Nanobody variants against an IraD/Gp25-like protein

Target, an IraD/Gp25-like domain-containing protein from Hyphomicrobiales: MTVSSSGVDAITGQGLEGWPHVEQSIGKILTTRIGSRVMRRDFGSDIPLLIDAPMNDRVVLAVFVAAAIAIDRWEPRFALRSVAIADAGPSGSIVLALSGTYYPRGHLGDFSIEEDARTRVMVRQ

Starting nanobody, numbered sequentially along the chain: QLQLVESGGGLVQAGGSMRLSCAASGSLIGYVVGWHRQAPGKQRELVAAIYKSITVYDDSVKGRFTISRDNTKNTVYLQMNSLKVEDTAVYYCARYDPGSDGDLYWGQGTQVTVSS

Predicted complex (target, then binder):
């Protein structure tokens, strides 16, 4: 007999009330150009600017770093552990597949509850 | 002047394991360190990188290779398991400085040859 209990997967979002909100937050963080908001000029990431250029080794590394820095700064409920960067075809679309630890109460400084989580963010040109 | 020195390469049979080391002459704290490889006749490609404790891997090596760092020794490692003939390449260590407009500093490379 196998008892299977899937924890909530960042991709599915099922079973966790707060995770879909965190996924939305991560998406906004990575797709908002730094300096584009009057009240929070440092909010966002450099990713929108970086992906205007053709993908090469330097741009891939820059995108990786930009994602890591932005998530660490702006989303305390998700601790990034790994990134996969994919080119989603000839249109130049880029998908970031993120894996890490979800802390439902991380915004309160409470890291005692933790769950593995994954999400994918399309960061377009 | 920063110097990066790769070591640990050599000849290995398919299915085998090997660990590469990249020793830096200065601190790696605050930087991204990565491994790239260039197979004969191919462009150099990113294999893995680490920033703080966060990693990225090329799909072709995910699950088989592990990047890690030891900041007290200014050293980054690439543990390569389940090696395949297509992993044959010169492996380069690189340091990426996100604060210096993305400058890359390269080591001289170490040859990895996987025989069938």
């Amino acid at each position: 007999m196998t008892v299977s209990s899937s924890g909530v997967d960042a991709i599915t979002g099922q079973g966790l009330e707060g995770w879909p909100h965190v996924e939305q937050s991560i998406g906004k963080i990575l797709t908002t150009r730094i300096g584009s908001r009057v009240m929070r000029r440092d909010f966002g990431s450099d990713i929108p600017l970086l992906i205007d250029a053709p993908m090469n080794d330097r741009v891939v590394l820059a995108v990786f770093v930009a994602a890591a820095i932005a998530i660490d700064r702006w989303e305390p409920r998700f601790a990034l552990r790994s990134v996969a960067i994919a080119d989603a075809g000839p249109s130049g679309s880029i998908v970031l597949a993120l894996s890490g630890t979800y802390y439902p109460r991380g915004h309160l400084g409470d890291f005692s509850i933790e769950e593995d989580a994954r999400t994918r963010v399309m960061v377009r040109q | 002047q920063l110097q990066l020195v790769e070591s640990g390469g050599g000849l290995v049979q398919a299915g085998g394991s090997m660990r590469l080391s990249c020793a830096a002459s200065g601190s790696l704290i605050g930087y991204v360190v990565g491994w790239h490889r260039q197979a004969p006749g191919k462009q150099r490609e990113l294999v893995a990188a680490i920033y703080k404790s966060i990693t990225v891997y090329d799909d072709s090596v995910k699950g088989r290779f592990t990047i890690s760092r030891d900041n007290t020794k200014n050293t980054v490692y690439l543990q390569m398991n389940s090696l395949k003939v297509e992993d044959t390449a010169v492996y380069y260590c690189a340091r990426y400085d996100p604060g210096s407009d993305g400058d890359l500093y390269w080591g001289q490379g170490t040859q990895v040859t996987v025989s069938s």

All structures and outcomes here are computed predictions, and no binding has been measured.

1. The nanobody mutations Y to F at position 51 and T to D at position 55 are predicted to destabilize the complex greatly. In the parent, here the starting design, Y51 of CDR2 lies against the target's helical F64, A68 and I69, while T55 makes backbone-to-backbone hydrogen bonds with target strand residues R81 and V83. The variant cannot be placed reliably, and either the lost hydroxyl or the added charge could be responsible.

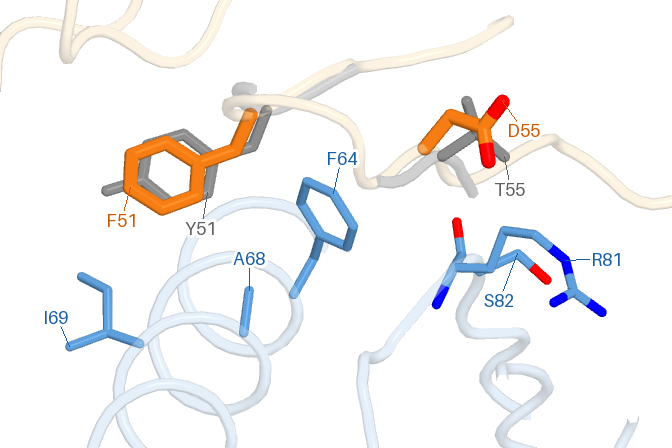
Y to F at 51 and T to D at 55, with old side chains gray, new ones orange, and target residues including F64, A68 and R81 blue. In every panel, a dashed line is a polar contact in that particular model; some don't hold up in repeat predictions, and the text doesn't count them.

2. With Y to R at both positions 51 and 96, predicted binding is sharply reduced. Nanobody Y96, in CDR3, covers target L61, A62 and V65. Both tyrosines thus face nonpolar helix surface, which probably suits charged arginines poorly, and no dependable binding mode emerges.

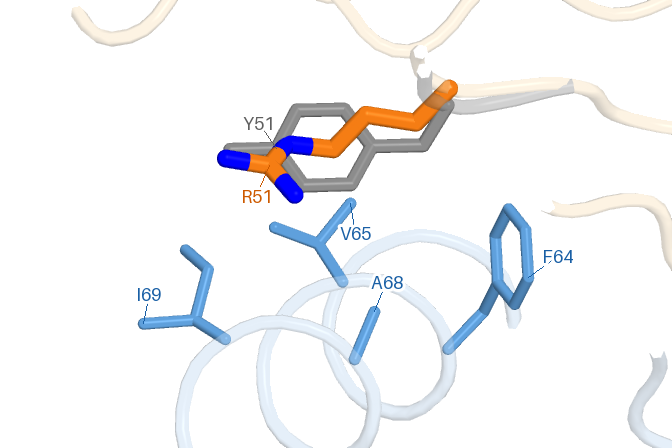
Y to R at 51, overlaid on the parent's pose near target F64, A68 and I69.

3. T to M at position 55 with P to W at position 98 is expected to hurt badly. The parent's P98 rests on target V65, whereas the variant's placement is uncertain. Exchanging a compact, rigid proline for tryptophan may reshape CDR3, and methionine may support the strand pairing less well than threonine.

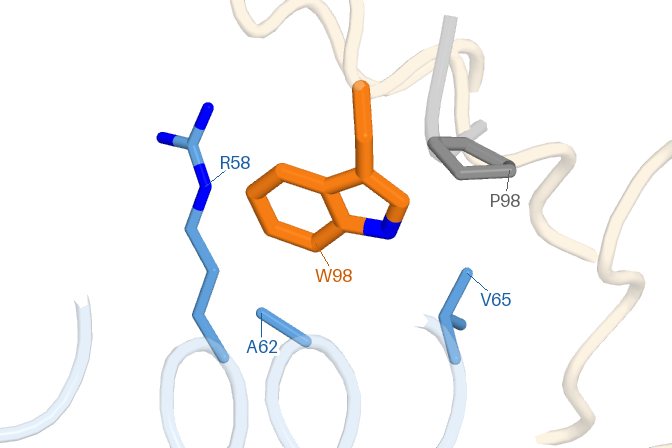
P to W at 98, with target R58, A62 and V65.

4. The modelled interface deteriorates severely with V to D at position 56 and Y to R at position 96. Charges replace side chains that meet target F64 and the L61 patch, respectively. Burying them would cost hydration, a plausible reason that the variant has no trustworthy pose.

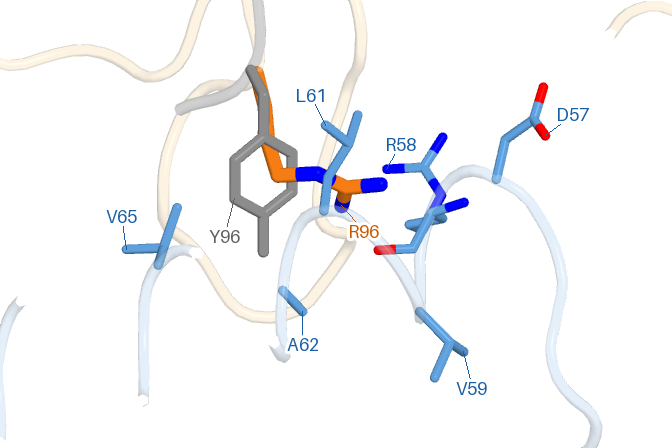
Y to R at 96, overlaid on the parent's pose near target L61, A62 and V65.

5. Combining T to E at position 55 with P to I at position 98 is computed to be highly unfavorable. Neither the pairing with the target strand nor the contact with target V65 can be assigned any longer. Both mutations could alter local backbone preferences, but their effects cannot be separated.

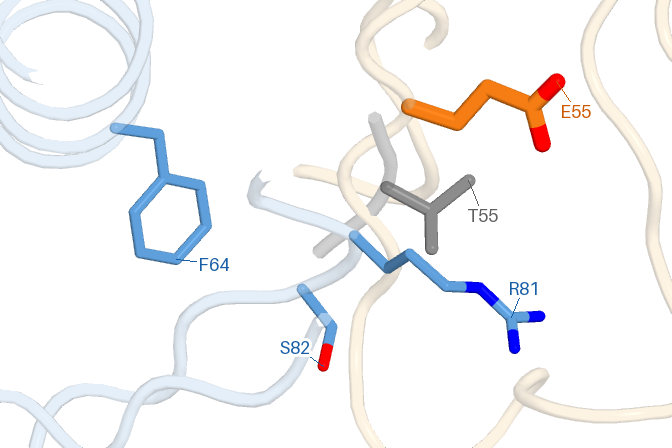
T to E at 55, with target F64, R81 and S82.

6. V to D at position 32 and D to W at position 103 greatly reduce predicted binding. In the parent, V32 of CDR1 sits against target F64 and V65, and D103 only grazes target R58. The new contacts are unresolved, though a carboxylate facing that hydrophobic patch is a likely liability.

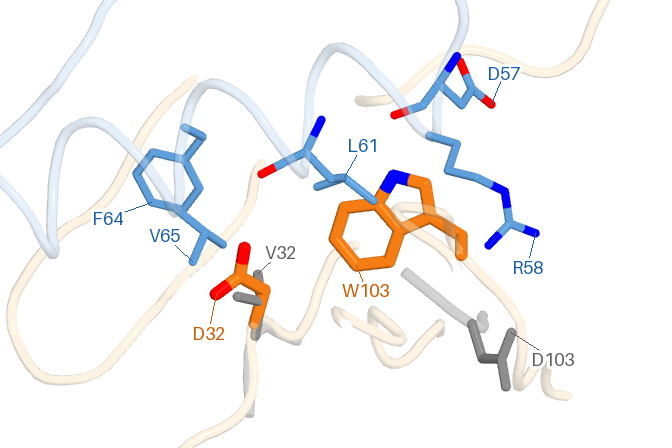
V to D at 32 and D to W at 103, overlaid on the parent's pose near target R58, F64 and V65.

7. A large destabilization is predicted for A to R at position 49 with T to Y at position 55. The nanobody's small A49 tucks against target F64, where a long, charged side chain may not fit. The variant docks too uncertainly to tell this from a disturbed strand pairing.

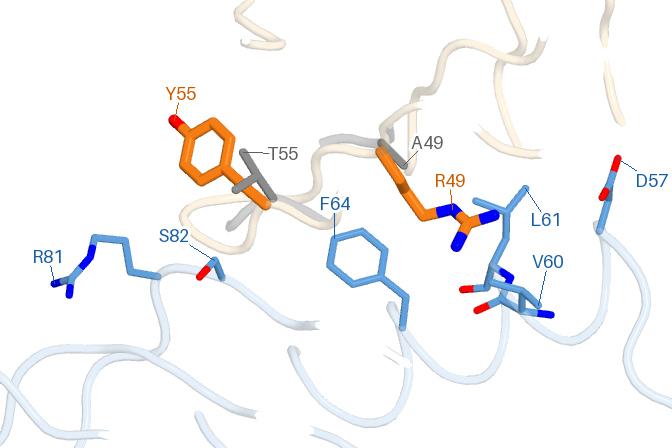
A to R at 49 and T to Y at 55, overlaid on the parent's pose near target L61, F64 and R81.

8. Y to I at position 51 plus I to Q at position 54 is expected to hurt considerably. The parent's I54 bridges the target's helix and strand, touching F64, A68, L80 and R81. A polar amide there, along with the loss of the nearby aromatic ring, may explain why no convincing arrangement is found.

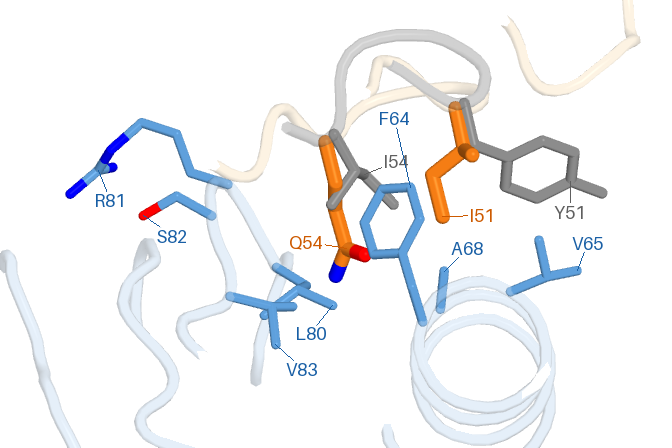
Y to I at 51 and I to Q at 54, overlaid on the parent's pose near target F64, A68 and L80.

9. Predicted binding falls steeply with A to W at position 49 and L to Q at position 104. The parent's L104 leans on target R58 and L61, while the variant's contacts are undetermined. Glutamine offers less nonpolar surface, and tryptophan may crowd target F64.

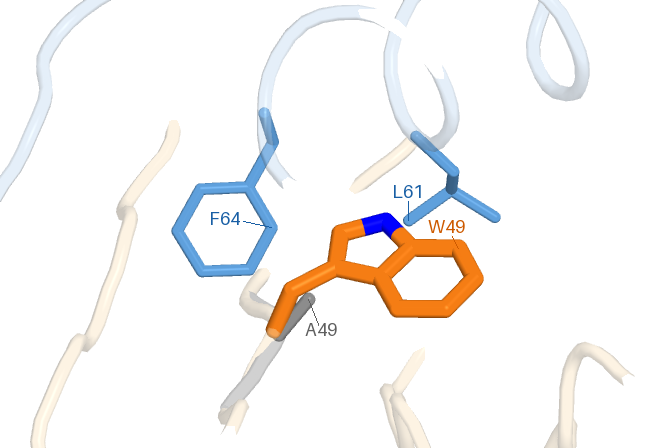
A to W at 49, overlaid on the parent's pose near target L61 and F64.

10. Y to T at position 51 and D to G at position 103 are computed to be very unfavorable, so the starting design remains the parent. No reliable pose results. Threonine is probably too short to cover target F64, A68 and I69 as tyrosine does, and glycine may loosen CDR3.

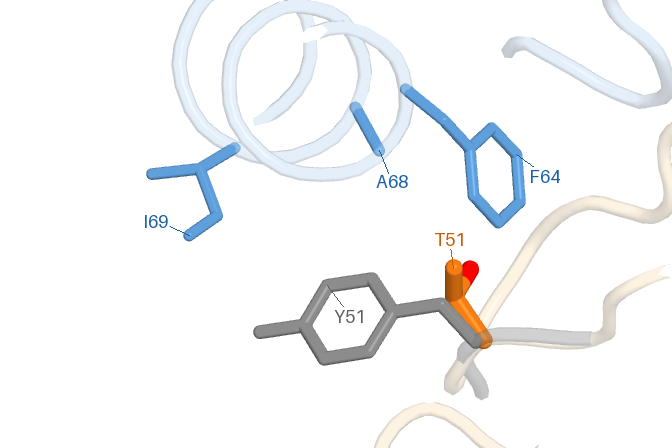
Y to T at 51, overlaid on the parent's pose near target F64, A68 and I69.

11. K to N at position 52 and G to R at position 99 are predicted to stabilize the complex greatly, and both carry into the new parent. Nanobody K52 only brushes target D72, and N52, G99 and R99 have no persistent target contact. Elsewhere, nanobody T55 gains a hydrogen bond to the backbone of target R81, while V32, A49 and Y96 lose contact with target V65, F64 and A62, respectively. These shifts do not explain so large a gain.

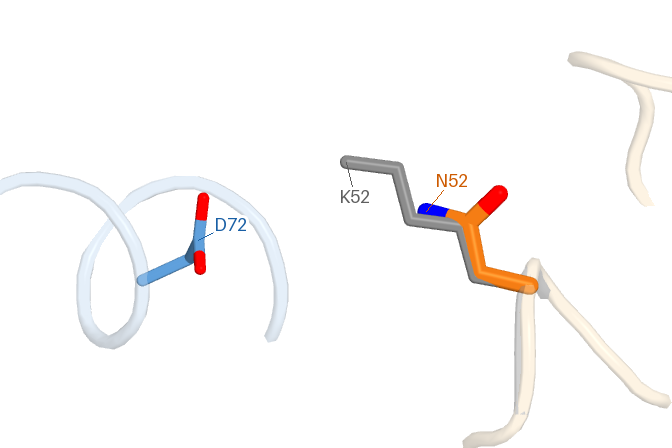
K to N at 52, with target D72.

12. With S to Y at position 53 and P to T at position 98, the modelled interface deteriorates drastically. The parent's S53 hardly reaches target R81, and its P98 meets target V65. The variant has no well-defined placement, perhaps because of added bulk in CDR2 or lost rigidity in CDR3.

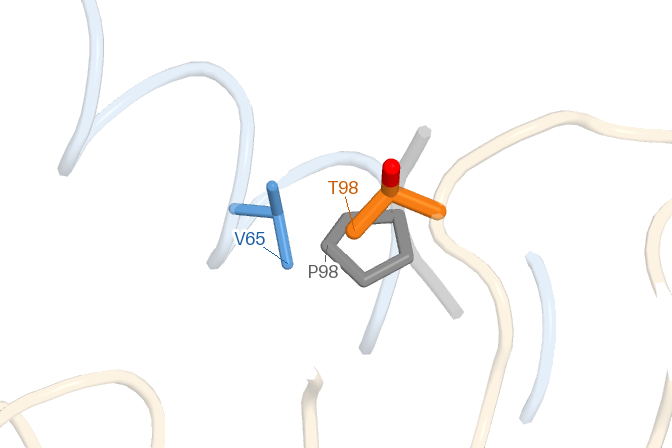
P to T at 98, with target V65.

13. T to I at position 55 with Y to H at position 96 strongly reduces predicted binding. The nanobody adopts a different pose. Its residue 55 leaves target R81 and V83 and merely skims L61. Its residue 96 moves from target L61 to F64 and S82, and hydrogen bonds to the V83 backbone. The new contacts apparently fail to make up for the original ones.

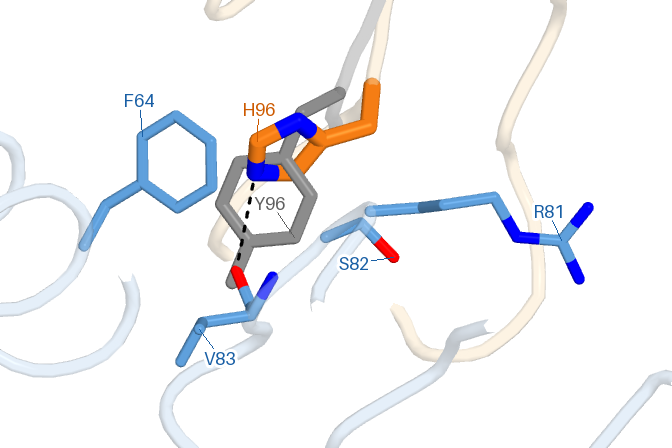
Y to H at 96, with the parent overlaid on the variant's pose near target F64, S82 and V83.

14. V to F at position 56 and D to Q at position 101 are expected to help, and this variant becomes the parent. Where valine touches target F64 and V83, phenylalanine reaches V60, F64, A84 and I85. Nanobody residue 101 keeps its backbone hydrogen bond to target R58. The nanobody's L46 gains target D57 and V60, and its A49 regains F64, but its L104 draws back from R58 and L61. Broader hydrophobic coverage may contribute, although neither mutation is tested alone.

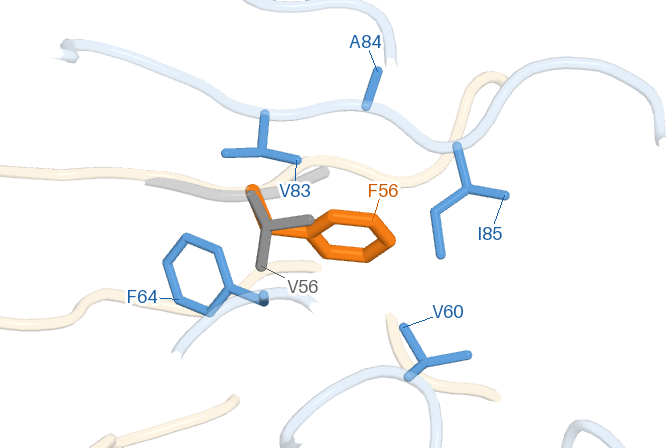
V to F at 56, with target V60, F64, V83, A84 and I85.

15. I to Y at position 54 and L to W at position 104 are predicted to be severely destabilizing. The parent's I54 nestles among target F64, A68, L80 and R81, while its L104 has only glancing contact with R58 and L61. Large rings may not fit, but the variant's pose is too doubtful to confirm a clash.

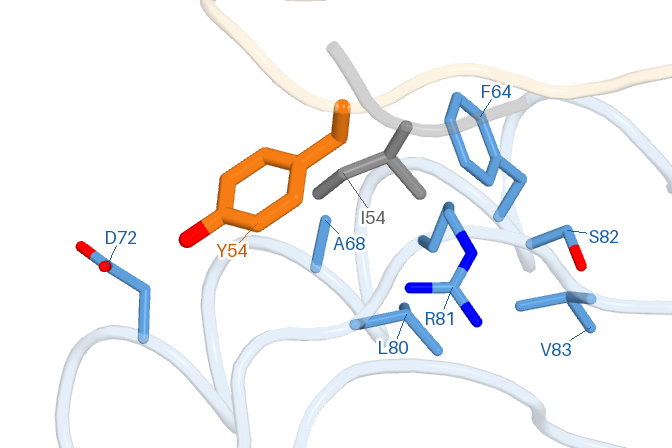
I to Y at 54, with target F64, A68, L80 and R81.

16. Predicted binding is much reduced by I to L at position 54 with P to M at position 98. The parent's contacts around target F64, L80 and V65 give way to an unsettled pose. Both replacements are nonpolar, suggesting that shape or backbone restraint matters beyond hydrophobicity.

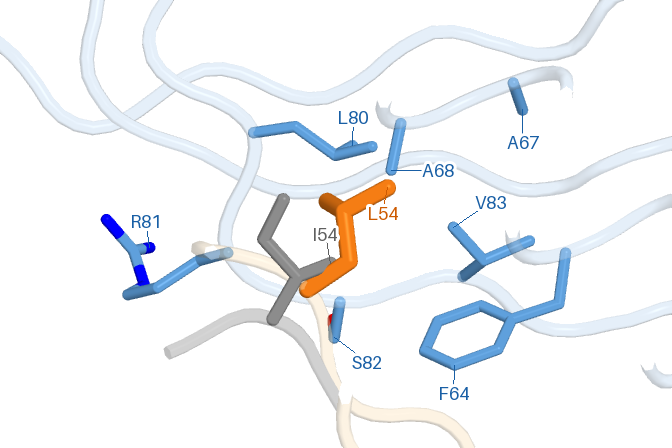
I to L at 54, overlaid on the parent's pose near target F64, A68 and L80.

17. V to I at position 32 with P to I at position 98 is computed to be unfavorable, and the parent is kept. Both nanobody positions still touch target V65, but residue 32 loses target F64 and framework L46 loses target V60. The larger side chains may seat the nanobody less closely on the helix.

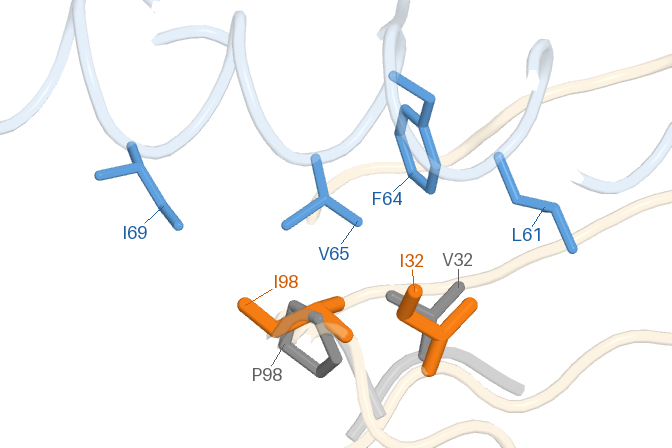
V to I at 32 and P to I at 98, with target L61, F64, V65 and I69.

18. The modelled interface improves with N to R at position 52 and F to L at position 56, and both are retained. Asparagine has no lasting target partner, whereas arginine forms a salt bridge with target D72. Leucine keeps target F64 and I85 and trades V60 and A84 for V83. The charge pairing, the altered hydrophobic fit or both could account for the gain.

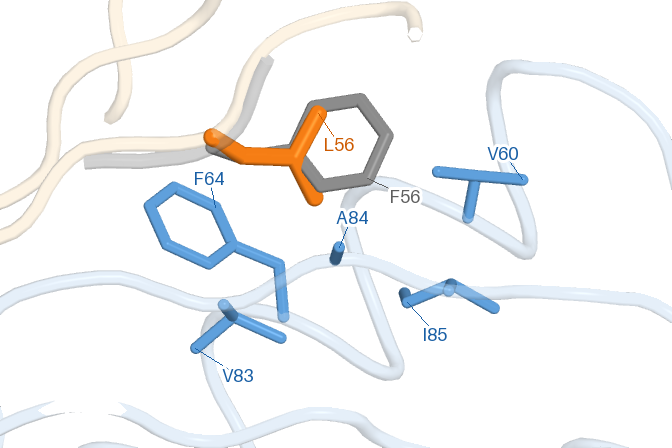
F to L at 56, with target V60, F64, V83, A84 and I85.

The best design is variant 18, which carries R52, L56, R99 and Q101 and has far better predicted binding than the start: QLQLVESGGGLVQAGGSMRLSCAASGSLIGYVVGWHRQAPGKQRELVAAIYRSITLYDDSVKGRFTISRDNTKNTVYLQMNSLKVEDTAVYYCARYDPRSQGDLYWGQGTQVTVSS

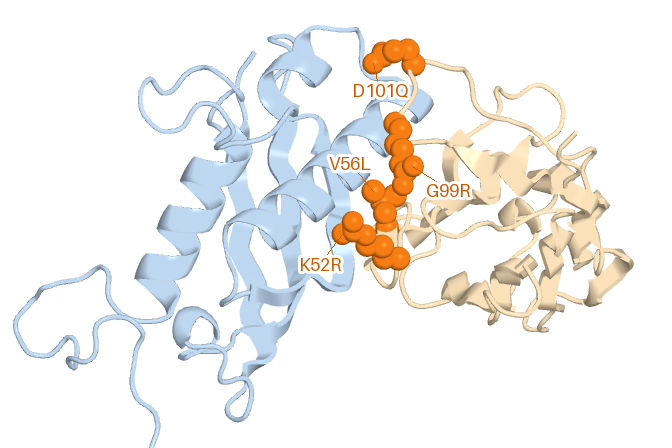
The final complex, with the target pale blue, the nanobody pale orange, and side chains that differ from the start as orange spheres.

The predictions favor a binder that covers the target's nonpolar helix face and pairs with the neighboring strand. In the confidently modelled final complex, nanobody V32, A49, Y51, I54 and L56 surround target F64. Nanobody L46, Y96 and L104 cover target L61, P98 meets target V65, and T55 pairs with the backbone of target R81 and V83. Charged target residues find complementary partners: D72 takes nanobody R52, and R58 takes nanobody D103 and the backbones of Q101 and G102.

The favored nanobody pattern is small nonpolar side chains at 32 and 49, tyrosines at 51 and 96, isoleucine at 54, threonine at 55 and proline at 98, with room for different hydrophobic residues at 56. The predictions argue against charges facing the nonpolar patch, added bulk at 49 or 54, and replacing Y51, T55 or P98. Because every variant pairs two mutations, these preferences for individual positions remain inferences.